# Reshaping a minibinder against ATP synthase subunit delta

The surface this binder covers is mostly helical: the N-terminus and first helix of the target, ATP synthase subunit delta from Eubacteriales, together with helices further along the chain. It mixes hydrophobic side chains with many acidic ones. The binder, 79 residues long, meets it with two helices, chiefly the second.

Target sequence: MTNVGREYAIALFEAAYEDGSLDAVREDLTEIRKLLKKEPDYISFLMNPGIPKEERLDSLSEAFEDNVEDLLYSFLAVMATNNHMNEFFTAAKEFEKMYEDYKKISFAVITSAVKLTDEEKRKIVTRLRKVTGKAISPIYKVDESIIGGITVTCDGKFFDGSVVRNLKNIKEVIS

Starting binder: DEEEEAEELEETALEILDLAEEFFEKVMAKLEEEVEEAEDDEEKQEELEELMERLMRSFVKDSIRFLRWVREQARELRQ

Backbone model:
Amino acid sequence: MTNVGREYAIALFEAAYEDGSLDAVREDLTEIRKLLKKEPDYISFLMNPGIPKEERLDSLSEAFEDNVEDLLYSFLAVMATNNHMNEFFTAAKEFEKMYEDYKKISFAVITSAVKLTDEEKRKIVTRLRKVTGKAISPIYKVDESIIGGITVTCDGKFFDGSVVRNLKNIKEVIS
Amino acid sequence: DEEEEAEELEETALEILDLAEEFFEKVMAKLEEEVEEAEDDEEKQEELEELMERLMRSFVKDSIRFLRWVREQARELRQ
């Protein structure tokens, strides 16, 4: 009745989102999916009740524990402990759908010293859309104490009123 | 021996997860009985199924976080 694989995916996604590790978890999950597709007997091994659970989990640890995000390894171990590894591919597929939807929208908090006009709001959103390549969901705040007139926080990154200078600084850190 | 203590901690955590899963399955089984008892009440069936989905999601998320926290503690012992 319930979609077990989907519930596992939602649980993983929420945990990774709260931890700020969505990108890393998605990258590692993609690699694990490829590996397990090539080794279908391994999932059968992890689900075999004739093998002690400790032995199954030791194998999982040897294969993945040091090679993947810590949260993702714990997800695999929980899935194995609960005898739900048969749902792994469904969970991975649902996680990817949620990840793709997440990447389509950026949330932006735009703080200004004075209330922005509708034209100013449109210009800011248009620039953010060009910079991020994503749809923008803006939240506007007024804080008369800020220096520089406008600040923007988008996807956890901060841009102040001198966006050009800050973009240059960001490029130097990344390179 | 710190390695032995770390292994015992991890094994205990898995035993706790097994017990928690047994309890969770009993809760889910009772909810499945209530879905069957509401056979002609589609609204009640939908409410129960949504509750079951939320409980499953919460149980899985809590389990993942508990195990990761235990593994962090075990690594601290091994240092």

Every structure and binding effect described here is a computational prediction, not a measurement. At each step, a script mutates the best design so far, called the parent. Mutated residues always belong to the binder, and the partners they touch belong to the target.

## 1. R57M + I64L + R65E + R71N

All four sites lie on helix 2. Arg57, Arg65 and Arg71 form salt bridges with target Glu7, Glu18 and the Glu65/Asp70 pair, respectively, while Ile64 packs against Leu71, Ser74, Phe75 and Val78.

These mutations leave the binder's predicted hold far looser, and the parent stays. No reliable binding pose emerges. Stripping positive charge opposite an acidic surface is a plausible cause, though the mutations cannot be separated.

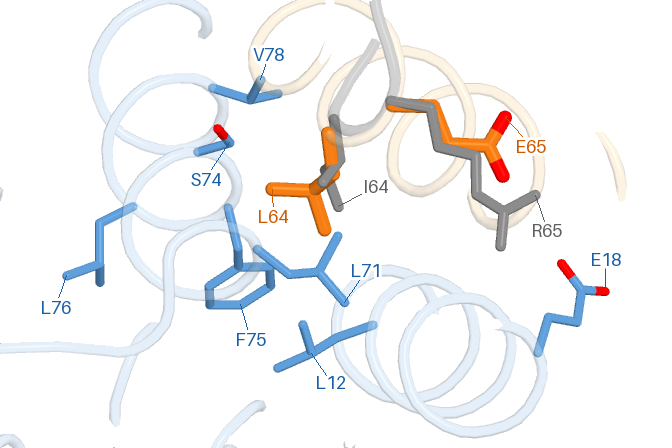
I64L and R65E, overlaid on the parent's pose near target Glu18, Leu71, Phe75 and Val78, with old side chains gray, new ones orange and target residues blue. Throughout, dashed lines are the polar contacts of just the one model drawn; the description keeps to bonds found in a majority of the models.

## 2. R68H

Arg68, on helix 2, forms a salt bridge with target Asp19 and rests against Asp70 and Leu71.

Adding R68H should make binding tighter, so this variant becomes the parent. Histidine gives up the salt bridge but keeps the packing and hydrogen-bonds to Asp70. Its compact ring may fit here better than a long, flexible arginine.

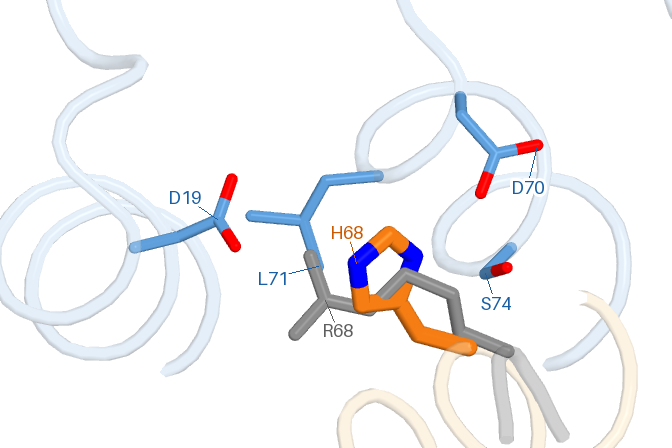
R68H beside target Asp19, Asp70, Leu71 and Ser74.

## 3. D18N + E32F + H68R + R71H

On helix 1, Asp18 pairs with target Lys53, and Glu32 has no lasting contact. His68 hydrogen-bonds to Asp70, while Arg71 engages Glu65, Asp70, Tyr73 and Ser74.

The parent is predicted to remain the better binder and is kept. Asn18 hydrogen-bonds to Lys53, Phe32 reaches Met1, Arg68 regains Asp19, and His71 touches only Tyr73. Undoing the previous gain probably contributes, and the salt bridges lost at 18 and 71 may too.

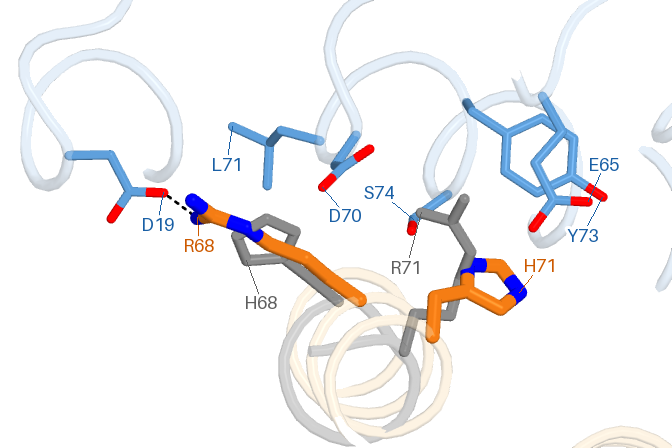
H68R and R71H near target Asp19, Glu65, Asp70 and Tyr73.

## 4. L14K + D18E + V60T + R71P

Leu14, on helix 1, grazes target Leu57 and Thr81, and Asp18 pairs with Lys53. On helix 2, Val60 packs against Tyr8 and Ala11, and Arg71 bridges Glu65 and Asp70.

The screen predicts much weaker binding, so the set is dropped. The complex has no dependable pose. Proline, which lacks the backbone hydrogen-bond donor a helix needs, is one suspect among the four.

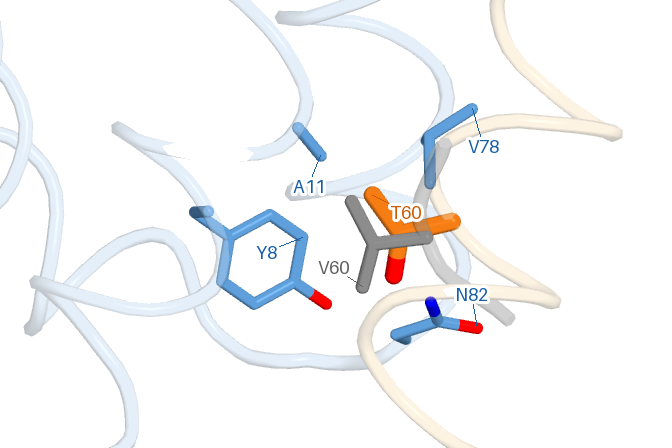
V60T beside target Tyr8, Ala11, Val78 and Asn82.

## 5. D1S + E5I + E53N + V60A

Asp1 and Glu5, at the binder's N-terminal end, make no steady contact. Glu53, on helix 2, hydrogen-bonds to target Asn3 but lies against the like-charged Glu7. Val60 touches Tyr8 and Ala11.

Per the model, this set probably enhances recognition, and it becomes the parent. Asn53 hydrogen-bonds to the Asn3 backbone and packs on Glu7, Ala60 retains Tyr8, and Ser1 and Ile5 stay clear of the target. Less repulsion and a closer fit could both help, but neither is isolated.

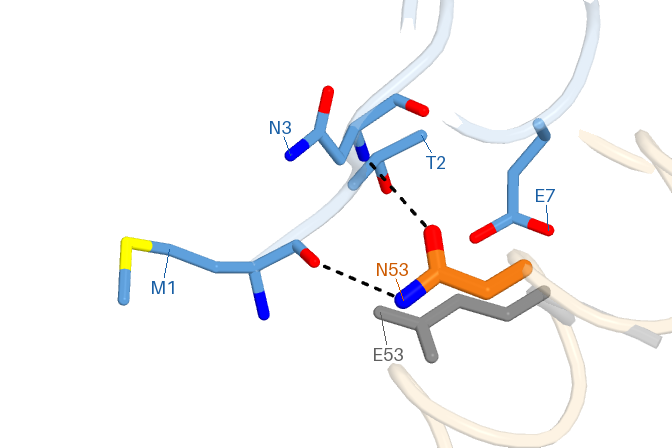
E53N beside target Met1, Thr2, Asn3 and Glu7.

## 6. R57G

Arg57 forms a salt bridge with target Glu7 and packs against Ile10, although it is also near the positive Arg6.

Predicted binding moves downward, and arginine stays. Gly57 scarcely reaches Glu7, and binder Lys61 loses its bridge to Glu18. The cost likely reflects missing side-chain contacts, perhaps compounded by glycine's tendency to loosen helices.

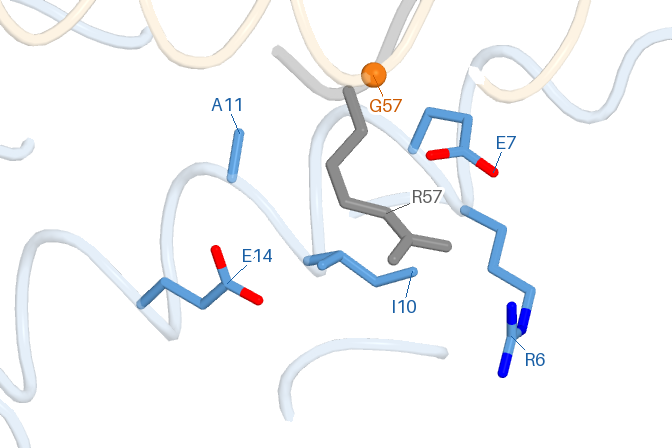
R57G near target Arg6, Glu7 and Ile10.

## 7. E11A + L14Y + E21H + M56I

On helix 1, Glu11 has no stable partner, Leu14 touches target Leu57, and Glu21 touches Asn82. Met56, on helix 2, packs against Glu7 and His84.

These mutations leave the modelled hold tighter, and all four are carried forward. Tyr14 spans Leu57 and Ala77, His21 adds a hydrogen bond to Asn82, and Ile56 settles against Val4, Glu7 and Tyr8. Ala11 makes no contact. Better packing from both helices may explain the shared gain.

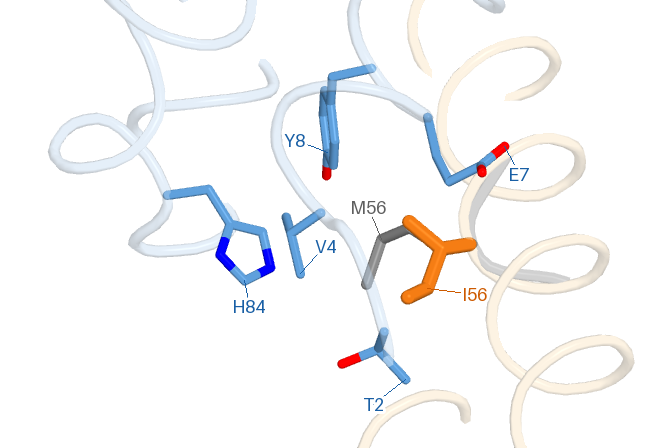
M56I among target Val4, Glu7, Tyr8 and His84.

## 8. A60E

Ala60 rests against target Tyr8, in the middle of the helix 2 contact face.

Adding A60E should make binding far weaker, so alanine remains. Glu60 packs on Glu7 and Tyr8 and hydrogen-bonds to the Tyr8 backbone, but binder Ile56 loses Tyr8 and Ile64 loses Leu71. A larger, charged side chain seems to disturb its neighbors' packing.

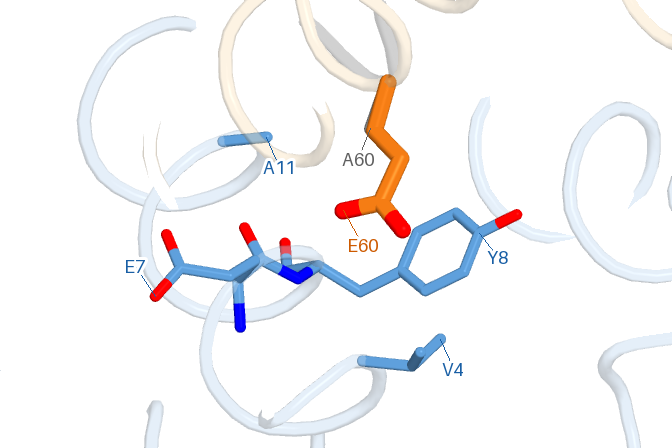
A60E near target Val4, Glu7, Tyr8 and Ala11.

## 9. E49K + I64Y + R65E + L67F

Along helix 2, Glu49 hydrogen-bonds to the backbone of target Met1, and Ile64 packs against Leu71, Phe75 and Val78. Arg65 pairs with Glu18, and Leu67 touches Ser74.

The parent is expected to be by far the better binder and is retained. The variant has no trustworthy pose. As in step 1, R65E would put a negative charge opposite Glu18, though the added aromatic bulk could also interfere.

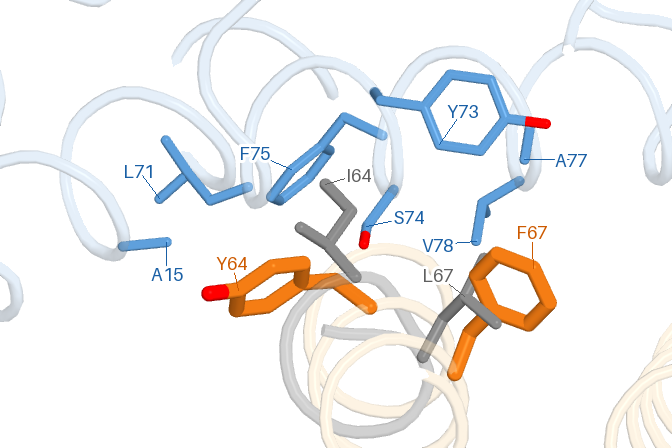
I64Y and L67F near target Leu71, Ser74, Phe75 and Val78.

## 10. R71I

Arg71 forms salt bridges with target Glu65 and Asp70 and packs against Tyr73.

The screen predicts essentially unchanged binding, and the parent stays. Ile71 packs on Asp70 and Tyr73, while binder Arg75 picks up a hydrogen bond to the Glu65 backbone. The salt bridges appear replaceable, so their loss alone is unlikely to explain steps 1, 3 and 4.

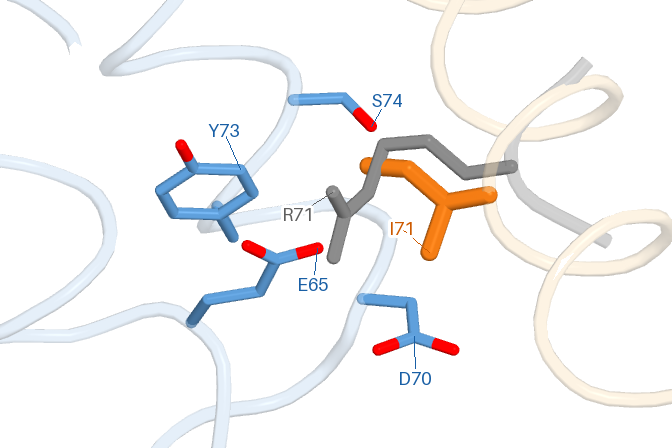
R71I beside target Glu65, Asp70 and Tyr73.

## 11. I56A

Ile56 packs against Val4, Glu7 and Tyr8 on the target's first helix.

Per the model, I56A probably impairs recognition severely, and it is discarded. Ala56 reaches only Glu7, and binder Met52 and Asn53 both lose Thr2. A methyl group is apparently too small to fill this hydrophobic site.

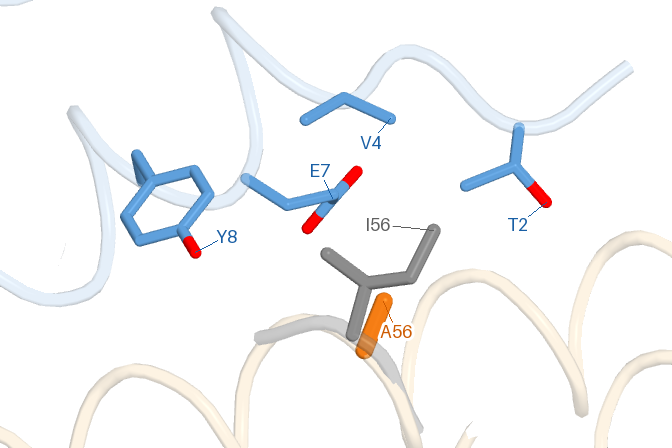
I56A near target Thr2, Val4, Glu7 and Tyr8.

## 12. Y14H + R57K + F59V + K61N

Tyr14 covers target Leu57 and Ala77, and Arg57 pairs with Glu7. On the same helix as Arg57, Phe59 brushes Asn82, while Lys61 packs on Ala11 and bridges Glu14 and Glu18.

Predicted binding moves sharply downward, leaving the parent in place. His14 and Val59 have no steady contacts. Lys57 switches its salt bridge to Glu14, and Asn61 keeps only Ala11, adding a hydrogen bond to its backbone. Thinner packing and fewer charge pairs may share the blame.

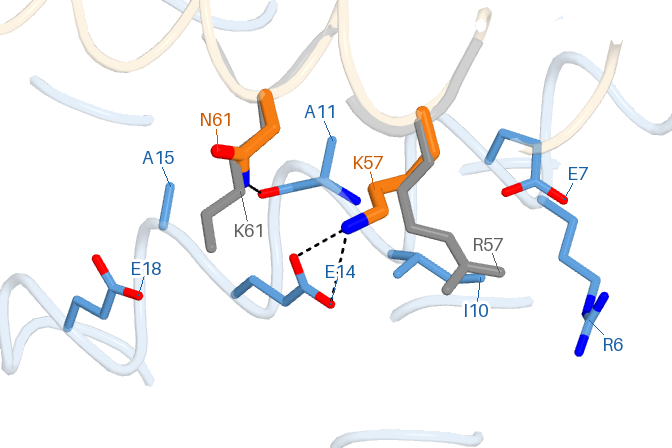
R57K and K61N facing target Glu7, Ala11, Glu14 and Glu18.

## 13. Y14L + R57L + K61R + L67G

Tyr14 packs on target Leu57 and Ala77, and Leu67 on Ser74. Arg57 pairs with Glu7, and Lys61 with Glu14 and Glu18.

The modelled hold ends up far looser, and the parent is kept. Leu14 loses contact, Leu57 of the binder packs without a salt bridge, Arg61 pairs only with Glu14, and Gly67 hardly meets Ser74. As in step 12, the bridges to Glu7 and from position 61 to Glu18 are gone, which suggests they matter without proving it.

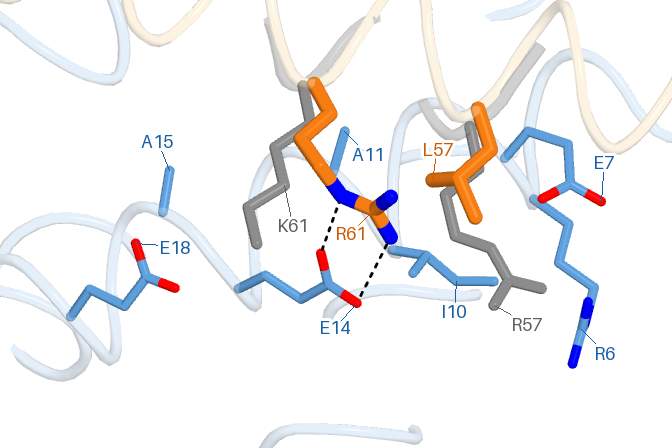
R57L and K61R facing target Glu7, Ile10, Glu14 and Glu18.

## 14. D18I + A60L + R65N + R71Y

Asp18 pairs with target Lys53, Arg65 with Glu18, and Arg71 with Glu65 and Asp70. Ala60 touches Tyr8.

This combination should make binding much weaker and is not adopted. Ile18 packs on Lys53, Leu60 on Glu7 and Tyr8, and Tyr71 on Tyr73 and Ser74, while Asn65 skims Ala15 and Leu71. Besides the lost salt bridges, packing on target Met1 and Thr2 disappears, possibly because Leu60 props the helices apart.

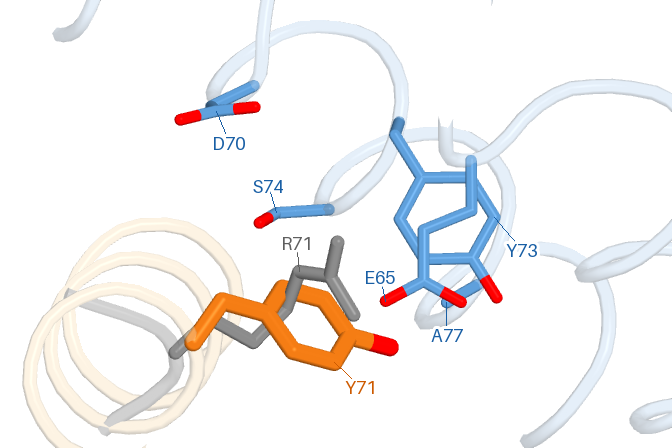
R71Y near target Glu65, Asp70, Tyr73 and Ser74.

## 15. A60Y + I64W + L67N + R75K

On helix 2, Ala60 touches target Tyr8, and Ile64 meets Leu71, Phe75 and Val78. Leu67 rests on Ser74, and Arg75 only grazes Asp70.

The parent is predicted to be much the stronger binder and remains. No convincing pose is found. Two large rings a helical turn apart may overfill the interface, although there are no contacts to confirm this.

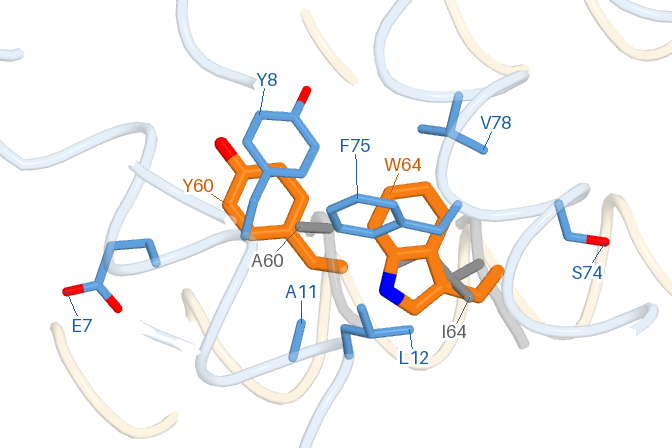
A60Y and I64W near target Tyr8, Ala11, Phe75 and Val78.

## 16. A60W

The methyl group of Ala60 packs only against target Tyr8.

The screen predicts a large loss of binding, so alanine is retained. Trp60 touches Val4, Glu7, Tyr8 and His84, yet binder Glu49, Met52 and Asn53 lose their packing on Met1 and Thr2. This echoes Leu60 and suggests a wedge: one residue gains contacts by displacing others.

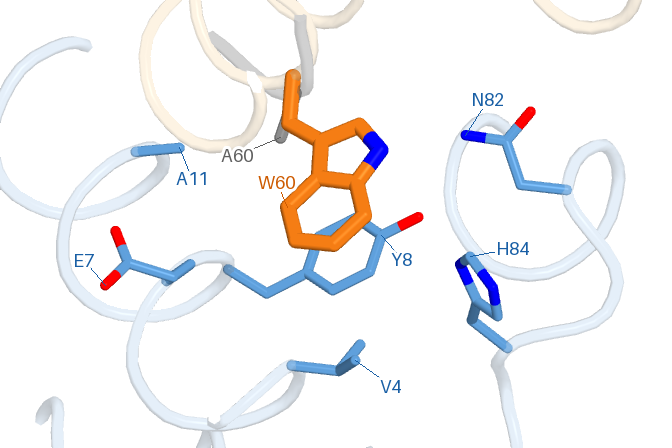
A60W among target Val4, Glu7, Tyr8 and His84.

## 17. E49Y + I56V + I64F + R65T

Glu49 contacts target Met1, and Ile56 packs on Val4, Glu7 and Tyr8. Ile64 meets Leu71, Phe75 and Val78, and Arg65 pairs with Glu18.

Per the model, recognition probably stays about the same, and the parent is kept. Tyr49 still touches Met1, Val56 preserves isoleucine's partners, and Phe64 extends to Ala11, Leu12, Ala15 and Ser74. Thr65 gives up the salt bridge. Broader packing may offset that loss, or each change may matter little.

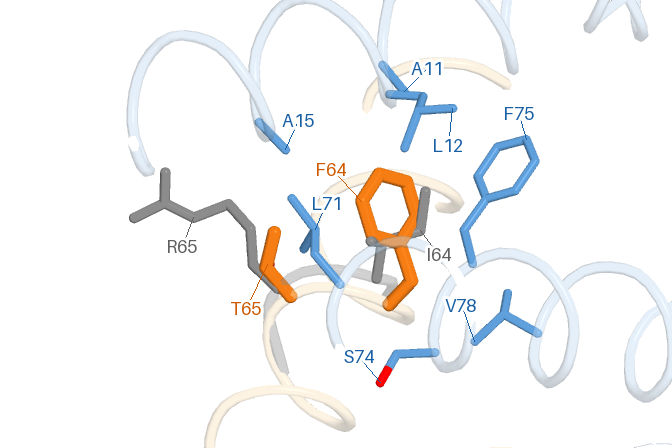
I64F and R65T near target Leu12, Ala15, Leu71, Phe75 and Val78.

## What this target wants from a binder

The best design comes from step 7 and carries D1S + E5I + E11A + L14Y + E21H + E53N + M56I + V60A + R68H. It is predicted to bind far better than the start, with a confidently modelled interface.

Final binder: SEEEIAEELEATAYEILDLAHEFFEKVMAKLEEEVEEAEDDEEKQEELEELMNRLIRSFAKDSIRFLHWVREQARELRQ

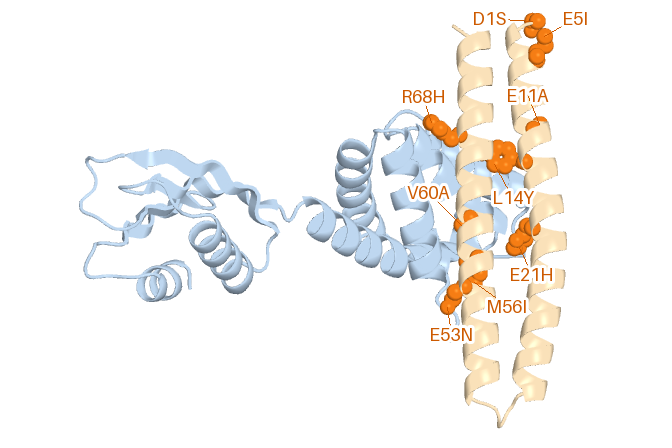
The final complex, with the target pale blue, the binder pale orange and side chains that differ from the start as orange spheres.

The predictions favor a hydrophobic stripe along binder helix 2, sized to the target. Position 56 needs enough bulk to reach target Val4 and Tyr8: isoleucine serves, as does valine in combination. Position 60 should stay small, preferably alanine. Position 64 suits isoleucine against target Leu71, Phe75 and Val78, with phenylalanine tolerated in one combination.

Beside this stripe, they favor binder Arg57 and Lys61 facing the acidic first helix of the target, and histidine over arginine at 68. Binder Asn53, Tyr14 and His21 also make useful-looking contacts, though each arrived with other mutations. Position 71 accepts either arginine or isoleucine.

The predictions argue against bulk or negative charge at 60, alanine at 56 and glycine at 57. Glutamate at 65, tyrosine or tryptophan at 64, and proline at 71 also look risky, but they were tested only in groups.